# Fitting a helical minibinder to an FeS cluster biogenesis protein

The surface covered by this binder included a short, acidic helix, neighbouring strands bearing a phenylalanine, and the loops around them. It belonged to an FeS cluster biogenesis domain-containing protein from Bacillaceae.

Target sequence: MKIEIRDAALEELSKIQFSNSEGIRILAEFVGTCSIATDIQLQIEEKQSDDEVITESGVNFFVPEKSLESLPSIIFLDFKPGFGYKISSAEETFGYNFKLKPRNVK

Starting binder, 73 residues: SPDREAIKMLFAMMRKIRREFMSGLISRREFVMLIRQLIRMIEMHIKVVKSESKRESYKNILRNVKNELKKNQ

Co-folded model of the target and the binder:
Amino acid sequence: MKIEIRDAALEELSKIQFSNSEGIRILAEFVGTCSIATDIQLQIEEKQSDDEVITESGVNFFVPEKSLESLPSIIFLDFKPGFGYKISSAEETFGYNFKLKPRNVK
Amino acid sequence: SPDREAIKMLFAMMRKIRREFMSGLISRREFVMLIRQLIRMIEMHIKVVKSESKRESYKNILRNVKNELKKNQ
């Protein structure tokens, strides 16, 4: 799987200070309802043992197997001011308003 | 893994068929035909899959595709 980060998104991500073990977890699930969509969540987390690690432009993405199954082989990550992160593929936009959830406090 | 790639392809096919139907590019009759073909493909994968986790993934796609068929017949 490949993640192509647009300049606007890279600028936003560069504002985040990740610890050595931190990255962005991509949780994706196909939601089978009348308004079918791939439900995507972005969360700052530490790597888990079953994650595929994708590093792009110095940002680590942690993608569990279930997310890998639900997403196309190439996704685009952009940022839309006033909305949030945009996630799309060559064929469709999954959404414009994804928020990057902050790391959980232990 | 071969099942991961097959699952990706099945999701991609479902998304494409639905997108073309919702945009008016294909008729309801064409949509139903393509969805029935997709159901048969998924059922074949379920019959031969060895991994329980991957079998659950195929069953999830199948459930969603059958719901789409039911809504649009």

Each round made changes to the template, the best binder so far. All structures and shifts in binding came from computer predictions, not measurements.

## The acidic patches and the nonpolar patch

Round 1 combined R19K and E68L. Binder Arg19, on helix 1, had formed salt bridges with target Glu91 and Glu92, while binder Glu68, on helix 3, lay against target Ile36. The pair hurt predicted binding. No reliable bound pose emerged, leaving the cause unclear.

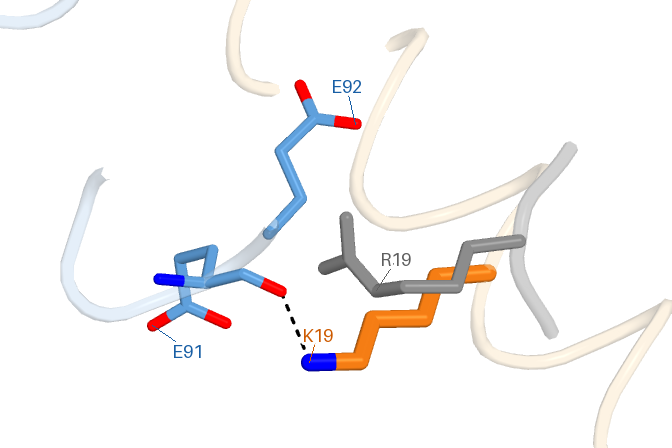
R19K near target Glu91 and Glu92, with the old side chain gray, the new one orange and target residues blue. Only one of the repeated predictions is pictured each time, with dashes for its possible hydrogen bonds; the text counts only contacts that most of the models share.

Round 2 tried S1N, K8W and K54H. Binder Ser1 had no regular partner, Lys8 hydrogen-bonded to the backbone of target Leu68 and Leu71, and binder Lys54 paired with target Glu65 and Glu69. With these changes, the model indicated, binding would be severely compromised. The variant could not be placed confidently, perhaps because of tryptophan's bulk or the loss of positive charge beside the acidic helix.

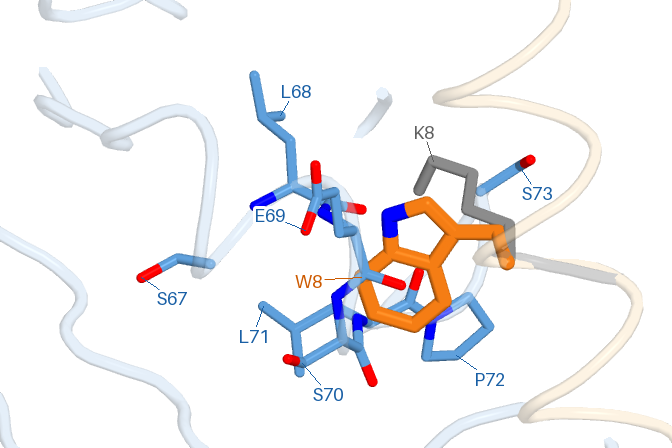
K8W, overlaid on the template's pose, beside target Ser67 through Ser73.

Round 3 made F11Q and N64I. Both old residues had touched target Phe30, and binder Phe11 also met target Glu69 and Ser70. The pair seemed to enhance predicted affinity and entered the template. Gln11 stayed against target Phe30, while binder Ile64 spread across target Phe30, Val31 and Gly32. Broader nonpolar packing plausibly helped, though neither change was tested alone.

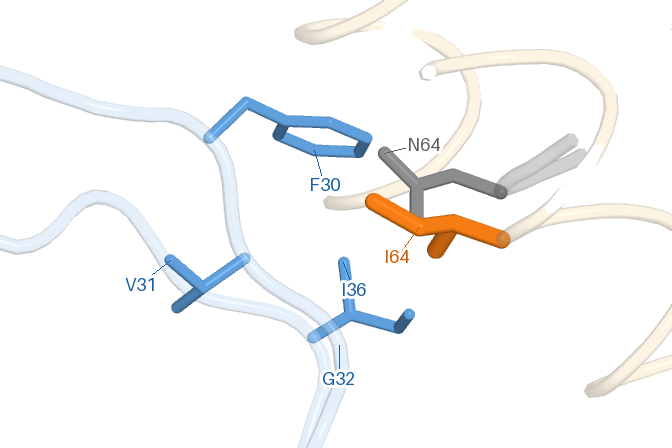
N64I beside target Phe30, Val31, Gly32 and Ile36.

Round 4 brought K8L and K54D, replacing one lysine that rested on target Glu69 and Leu71 and another that bridged target Glu65 and Glu69. This hurt computed binding badly and left no dependable pose. Aspartate facing those glutamates would probably be repelled, although leucine may have contributed.

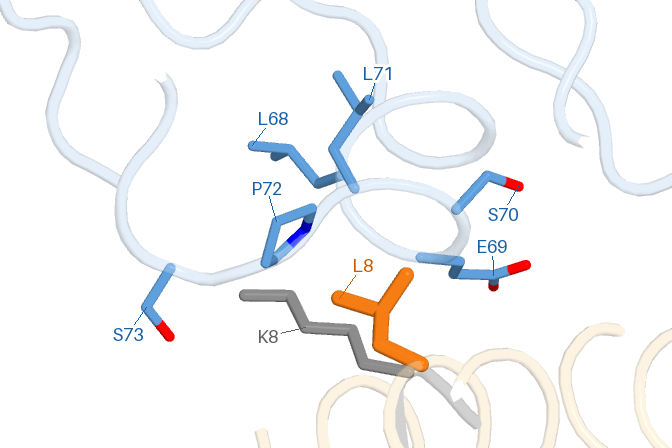
K8L, overlaid on the template's pose, beside target Leu68 through Ser73.

## Along helix 3

Round 5 tested E68V alone, where the glutamate leaned on target Ile36. With valine there, modelled binding would be essentially untouched. Valine met the same isoleucine, suggesting that this contact needed no charge.

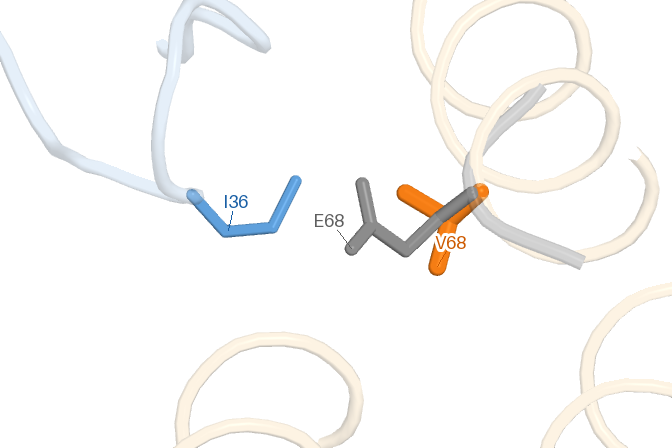
E68V beside target Ile36.

Round 6 paired R18H, at a residue touching target Ile36, with I64M, at one covering target Phe30 through Gly32. Predicted affinity seemed to stay intact. Both replacements kept those partners, so these sites apparently accepted more than one shape.

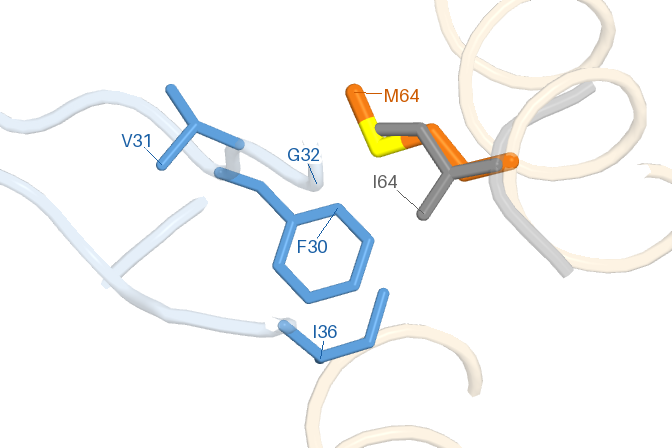
I64M beside target Phe30, Val31, Gly32 and Ile36.

Round 7 turned to K54R, at the lysine bridging target Glu65 and Glu69. It made little difference to computed binding. Arginine kept both bridges, as might be expected of another long, positive side chain, although binder Arg4 lost its bridge to target Glu52.

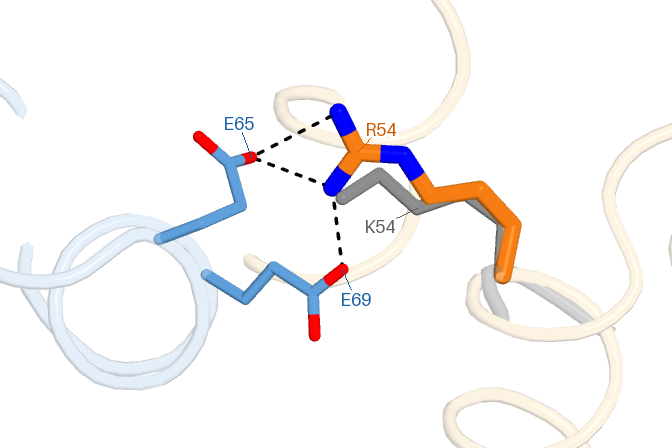
K54R beside target Glu65 and Glu69.

## Helix 2, behind the contact face

Round 8 made F31Y, at a binder residue with no consistent target contact. With this change, the model suggested, binding would be greatly improved, and the variant became the template. Tyr31 had no lasting contact either, though binder Arg18 now reached target Ser35. The added hydroxyl may have adjusted how the helices sat, but the contacts did not explain so large a gain.

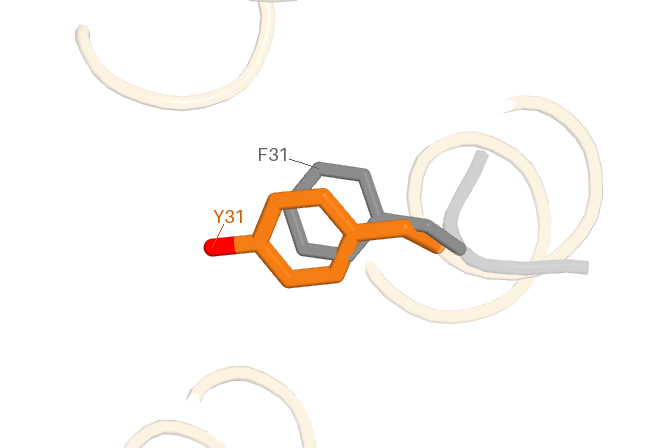
F31Y, with no target residue close enough to be drawn.

## Helix 1 and its neighbours

Round 9 combined Q11E, R19Y and I64M. Binder Gln11 had touched target Phe30 and Ser70, binder Arg19 bridged target Glu92, and binder Ile64 covered target Phe30 through Gly32. The set hurt predicted binding sharply, with no trustworthy pose. Methionine had been tolerated in round 6, so suspicion fell on the other changes, both of which made the binder more negative against an acidic surface.

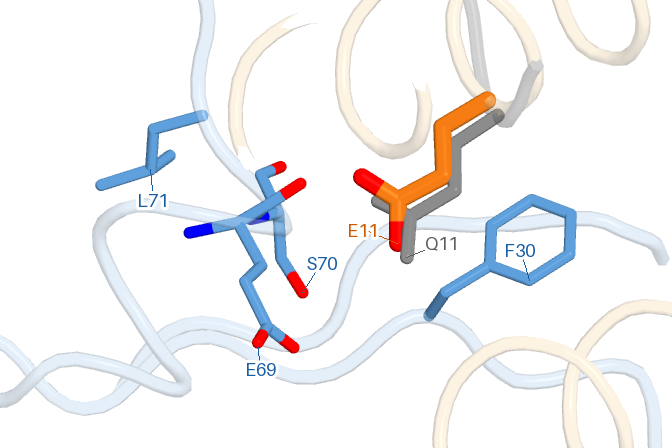
Q11E, overlaid on the template's pose, near target Phe30, Glu69, Ser70 and Leu71.

Round 10 tried R4H and R18L. Binder Arg4 had bridged target Glu52 and Glu65 and lain along Leu68 and Glu69, while binder Arg18 touched target Ser35 and Ile36. With both replaced, modelled binding would be heavily compromised. No clear pose remained. Histidine, short and mostly neutral, probably could not replace the salt bridges, though leucine's share was unknown.

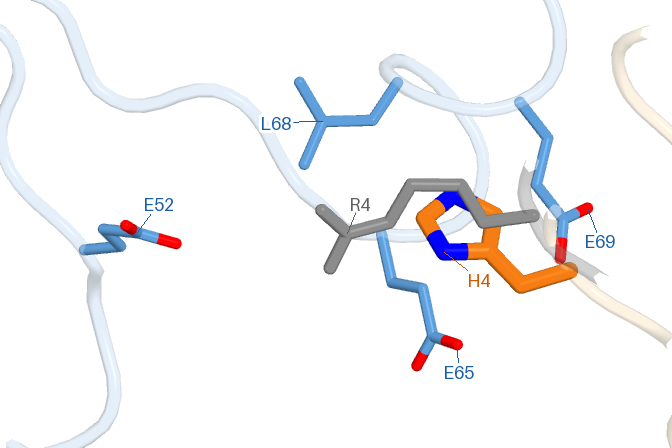
R4H near target Glu52, Glu65, Leu68 and Glu69.

Round 11 made K8Q and N60E. Binder Lys8 had touched target Leu71 and Pro72 and shared a backbone hydrogen bond with Glu69, while binder Asn60 grazed target Phe30. The pair appeared to leave predicted affinity intact. The glutamine hydrogen-bonded to the backbone of target Leu68 and Leu71, and the glutamate paired with target Lys66. Binder position 8 might therefore have needed a hydrogen-bond donor more than a charge.

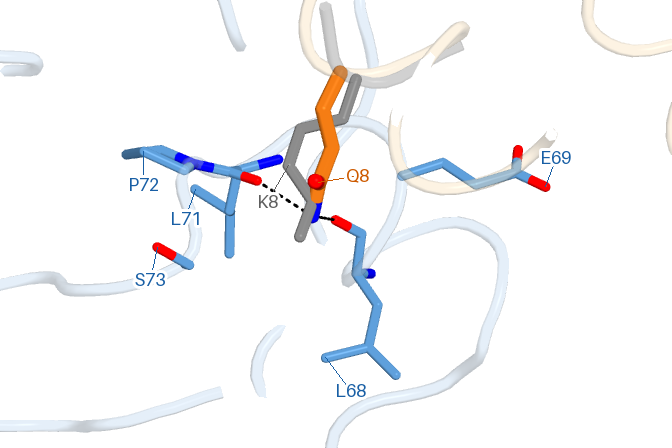
K8Q beside target Leu68, Glu69, Leu71, Pro72 and Ser73.

Round 12 brought R4N, E5Q and K8V. Binder Arg4 and Lys8 had the contacts just described, and Glu5 only brushed target Ser73. The trio did great harm to computed binding, and no convincing pose was found. A likely reason was that neither asparagine nor valine offered the reach or charge of the residue it replaced.

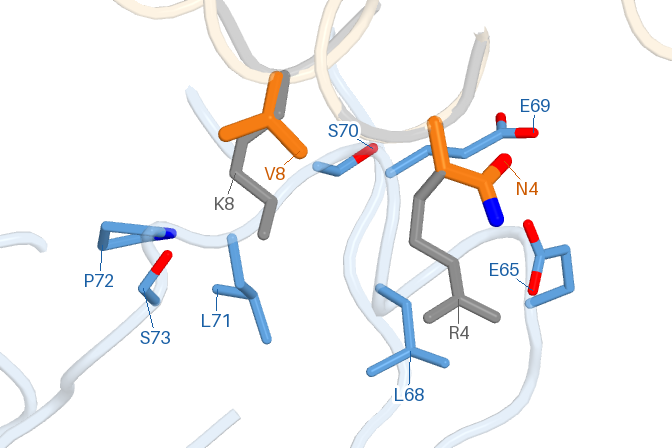
K8V and R4N, overlaid on the template's pose, near target Glu65 and Leu68 through Ser73.

Round 13 combined D3E, R18H and Y58F. Of the old binder residues, only Arg18 had regular partners, target Ser35 and Ile36. With these changes, binding would be improved, according to the model, and all three joined the template. The histidine kept target Ile36, binder Lys8 gained a hydrogen bond to target Ser73, and binder Lys8 and Lys54 settled against target Glu69. The benefit may have been indirect, and no single change could claim it.

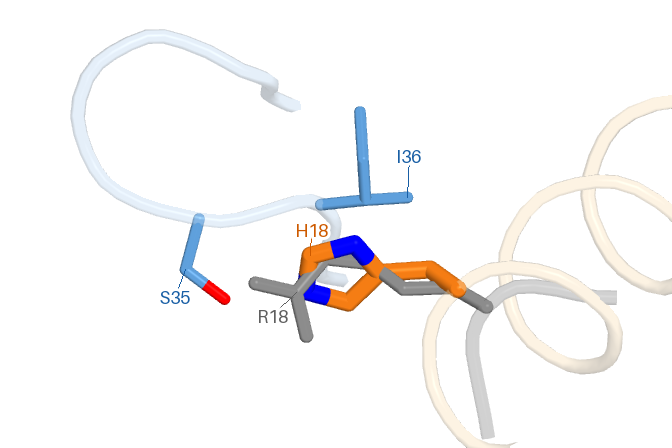
R18H beside target Ser35 and Ile36.

Round 14 made R4K, R15N and R19N. Binder Arg4 had bridged target Glu65, and binder Arg15 and Arg19 both bridged target Glu92, with Arg15 also reaching target Ala37 and Thr38. The changes seemed to diminish predicted affinity greatly. The lysine kept its bridge but no longer lay on target Leu68 and Glu69. Binder Asn15 held only target Thr38, and binder Asn19 had no steady partner. Leaving target Glu92 unpaired was a plausible cause.

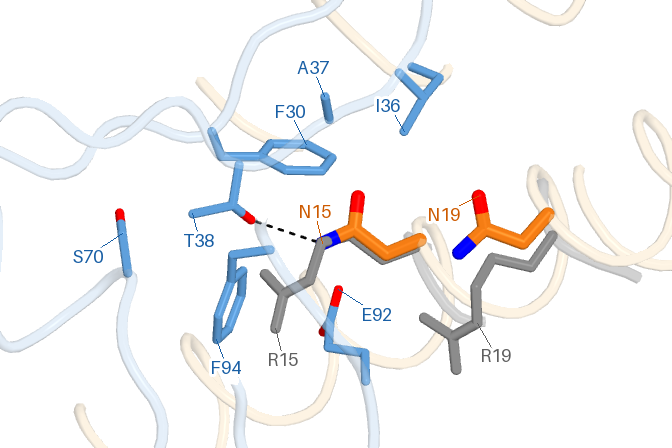
R15N and R19N near target Ala37, Thr38, Glu92 and Phe94.

Round 15 tried R15K and R19H, at those same arginines facing target Glu92. Predicted binding hardly changed. Binder His19 lost contact, but Lys15 kept target Ala37, Thr38 and Glu92 and added Phe30. Together with round 14, this suggested that a bridge from binder position 15 could suffice.

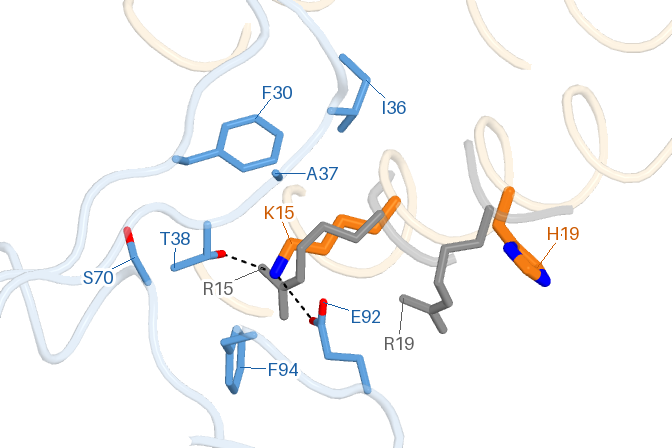
R15K and R19H near target Phe30, Ala37, Thr38 and Glu92.

Round 16 paired R4I with Y31F. Binder Arg4 had bridged target Glu65 and rested on Leu68 and Glu69, while binder Tyr31 skimmed target Ile36. The pair hurt modelled binding. The isoleucine touched target Glu65 and Glu69 but could form no salt bridge, and Y31F undid round 8, so either change could have contributed.

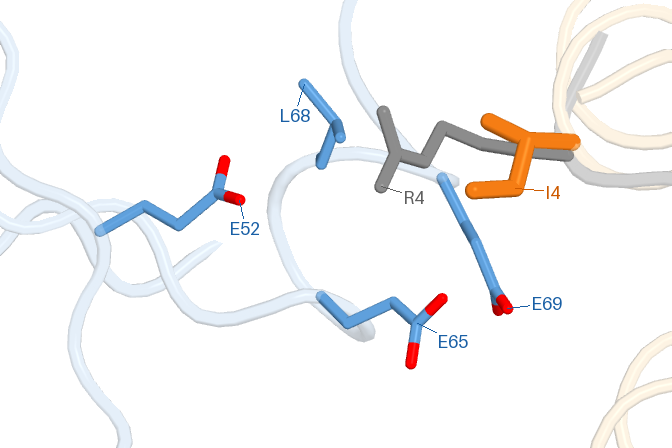
R4I near target Glu52, Glu65, Leu68 and Glu69.

## The whole interface

The best design came from round 13 and carried D3E, F11Q, R18H, F31Y, Y58F and N64I. It was predicted to bind far better than the start, with a confidently modelled interface.

Final binder: SPEREAIKMLQAMMRKIHREFMSGLISRREYVMLIRQLIRMIEMHIKVVKSESKRESFKNILRIVKNELKKNQ

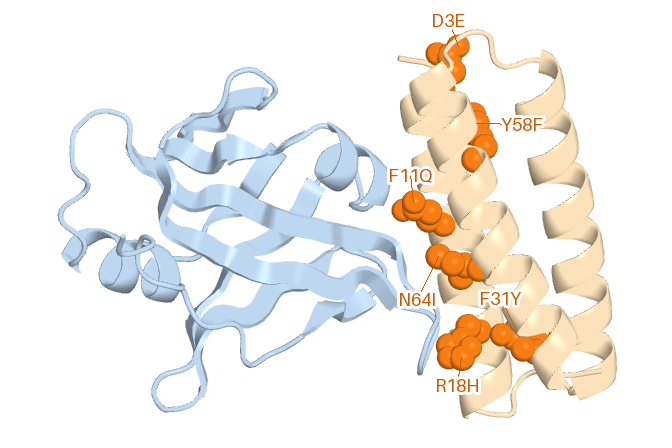
The final complex, with the target pale blue, the binder pale orange and side chains that differ from the start as orange spheres.

The predictions favored long, positive side chains facing the target's glutamates: arginine at binder position 4 for target Glu65, lysine or arginine at 54 for target Glu65 and Glu69, and either at 15 for target Glu92. Binder position 8 suited lysine or glutamine, while Arg19 looked dispensable when position 15 kept its bridge.

Around target Phe30 and Ile36, they favored binder Gln11 together with isoleucine or methionine at 64, supported by the unchanged Met14 and Ile61. Binder position 18 accepted histidine or arginine, and 68 glutamate or valine. Behind that face, tyrosine at binder position 31 was strongly preferred to phenylalanine.

The combinations to avoid were those that stripped positive charge from binder positions 4, 15 or 54, put a nonpolar residue at 8, or placed an acid at 11, although each of these was tested only alongside other changes.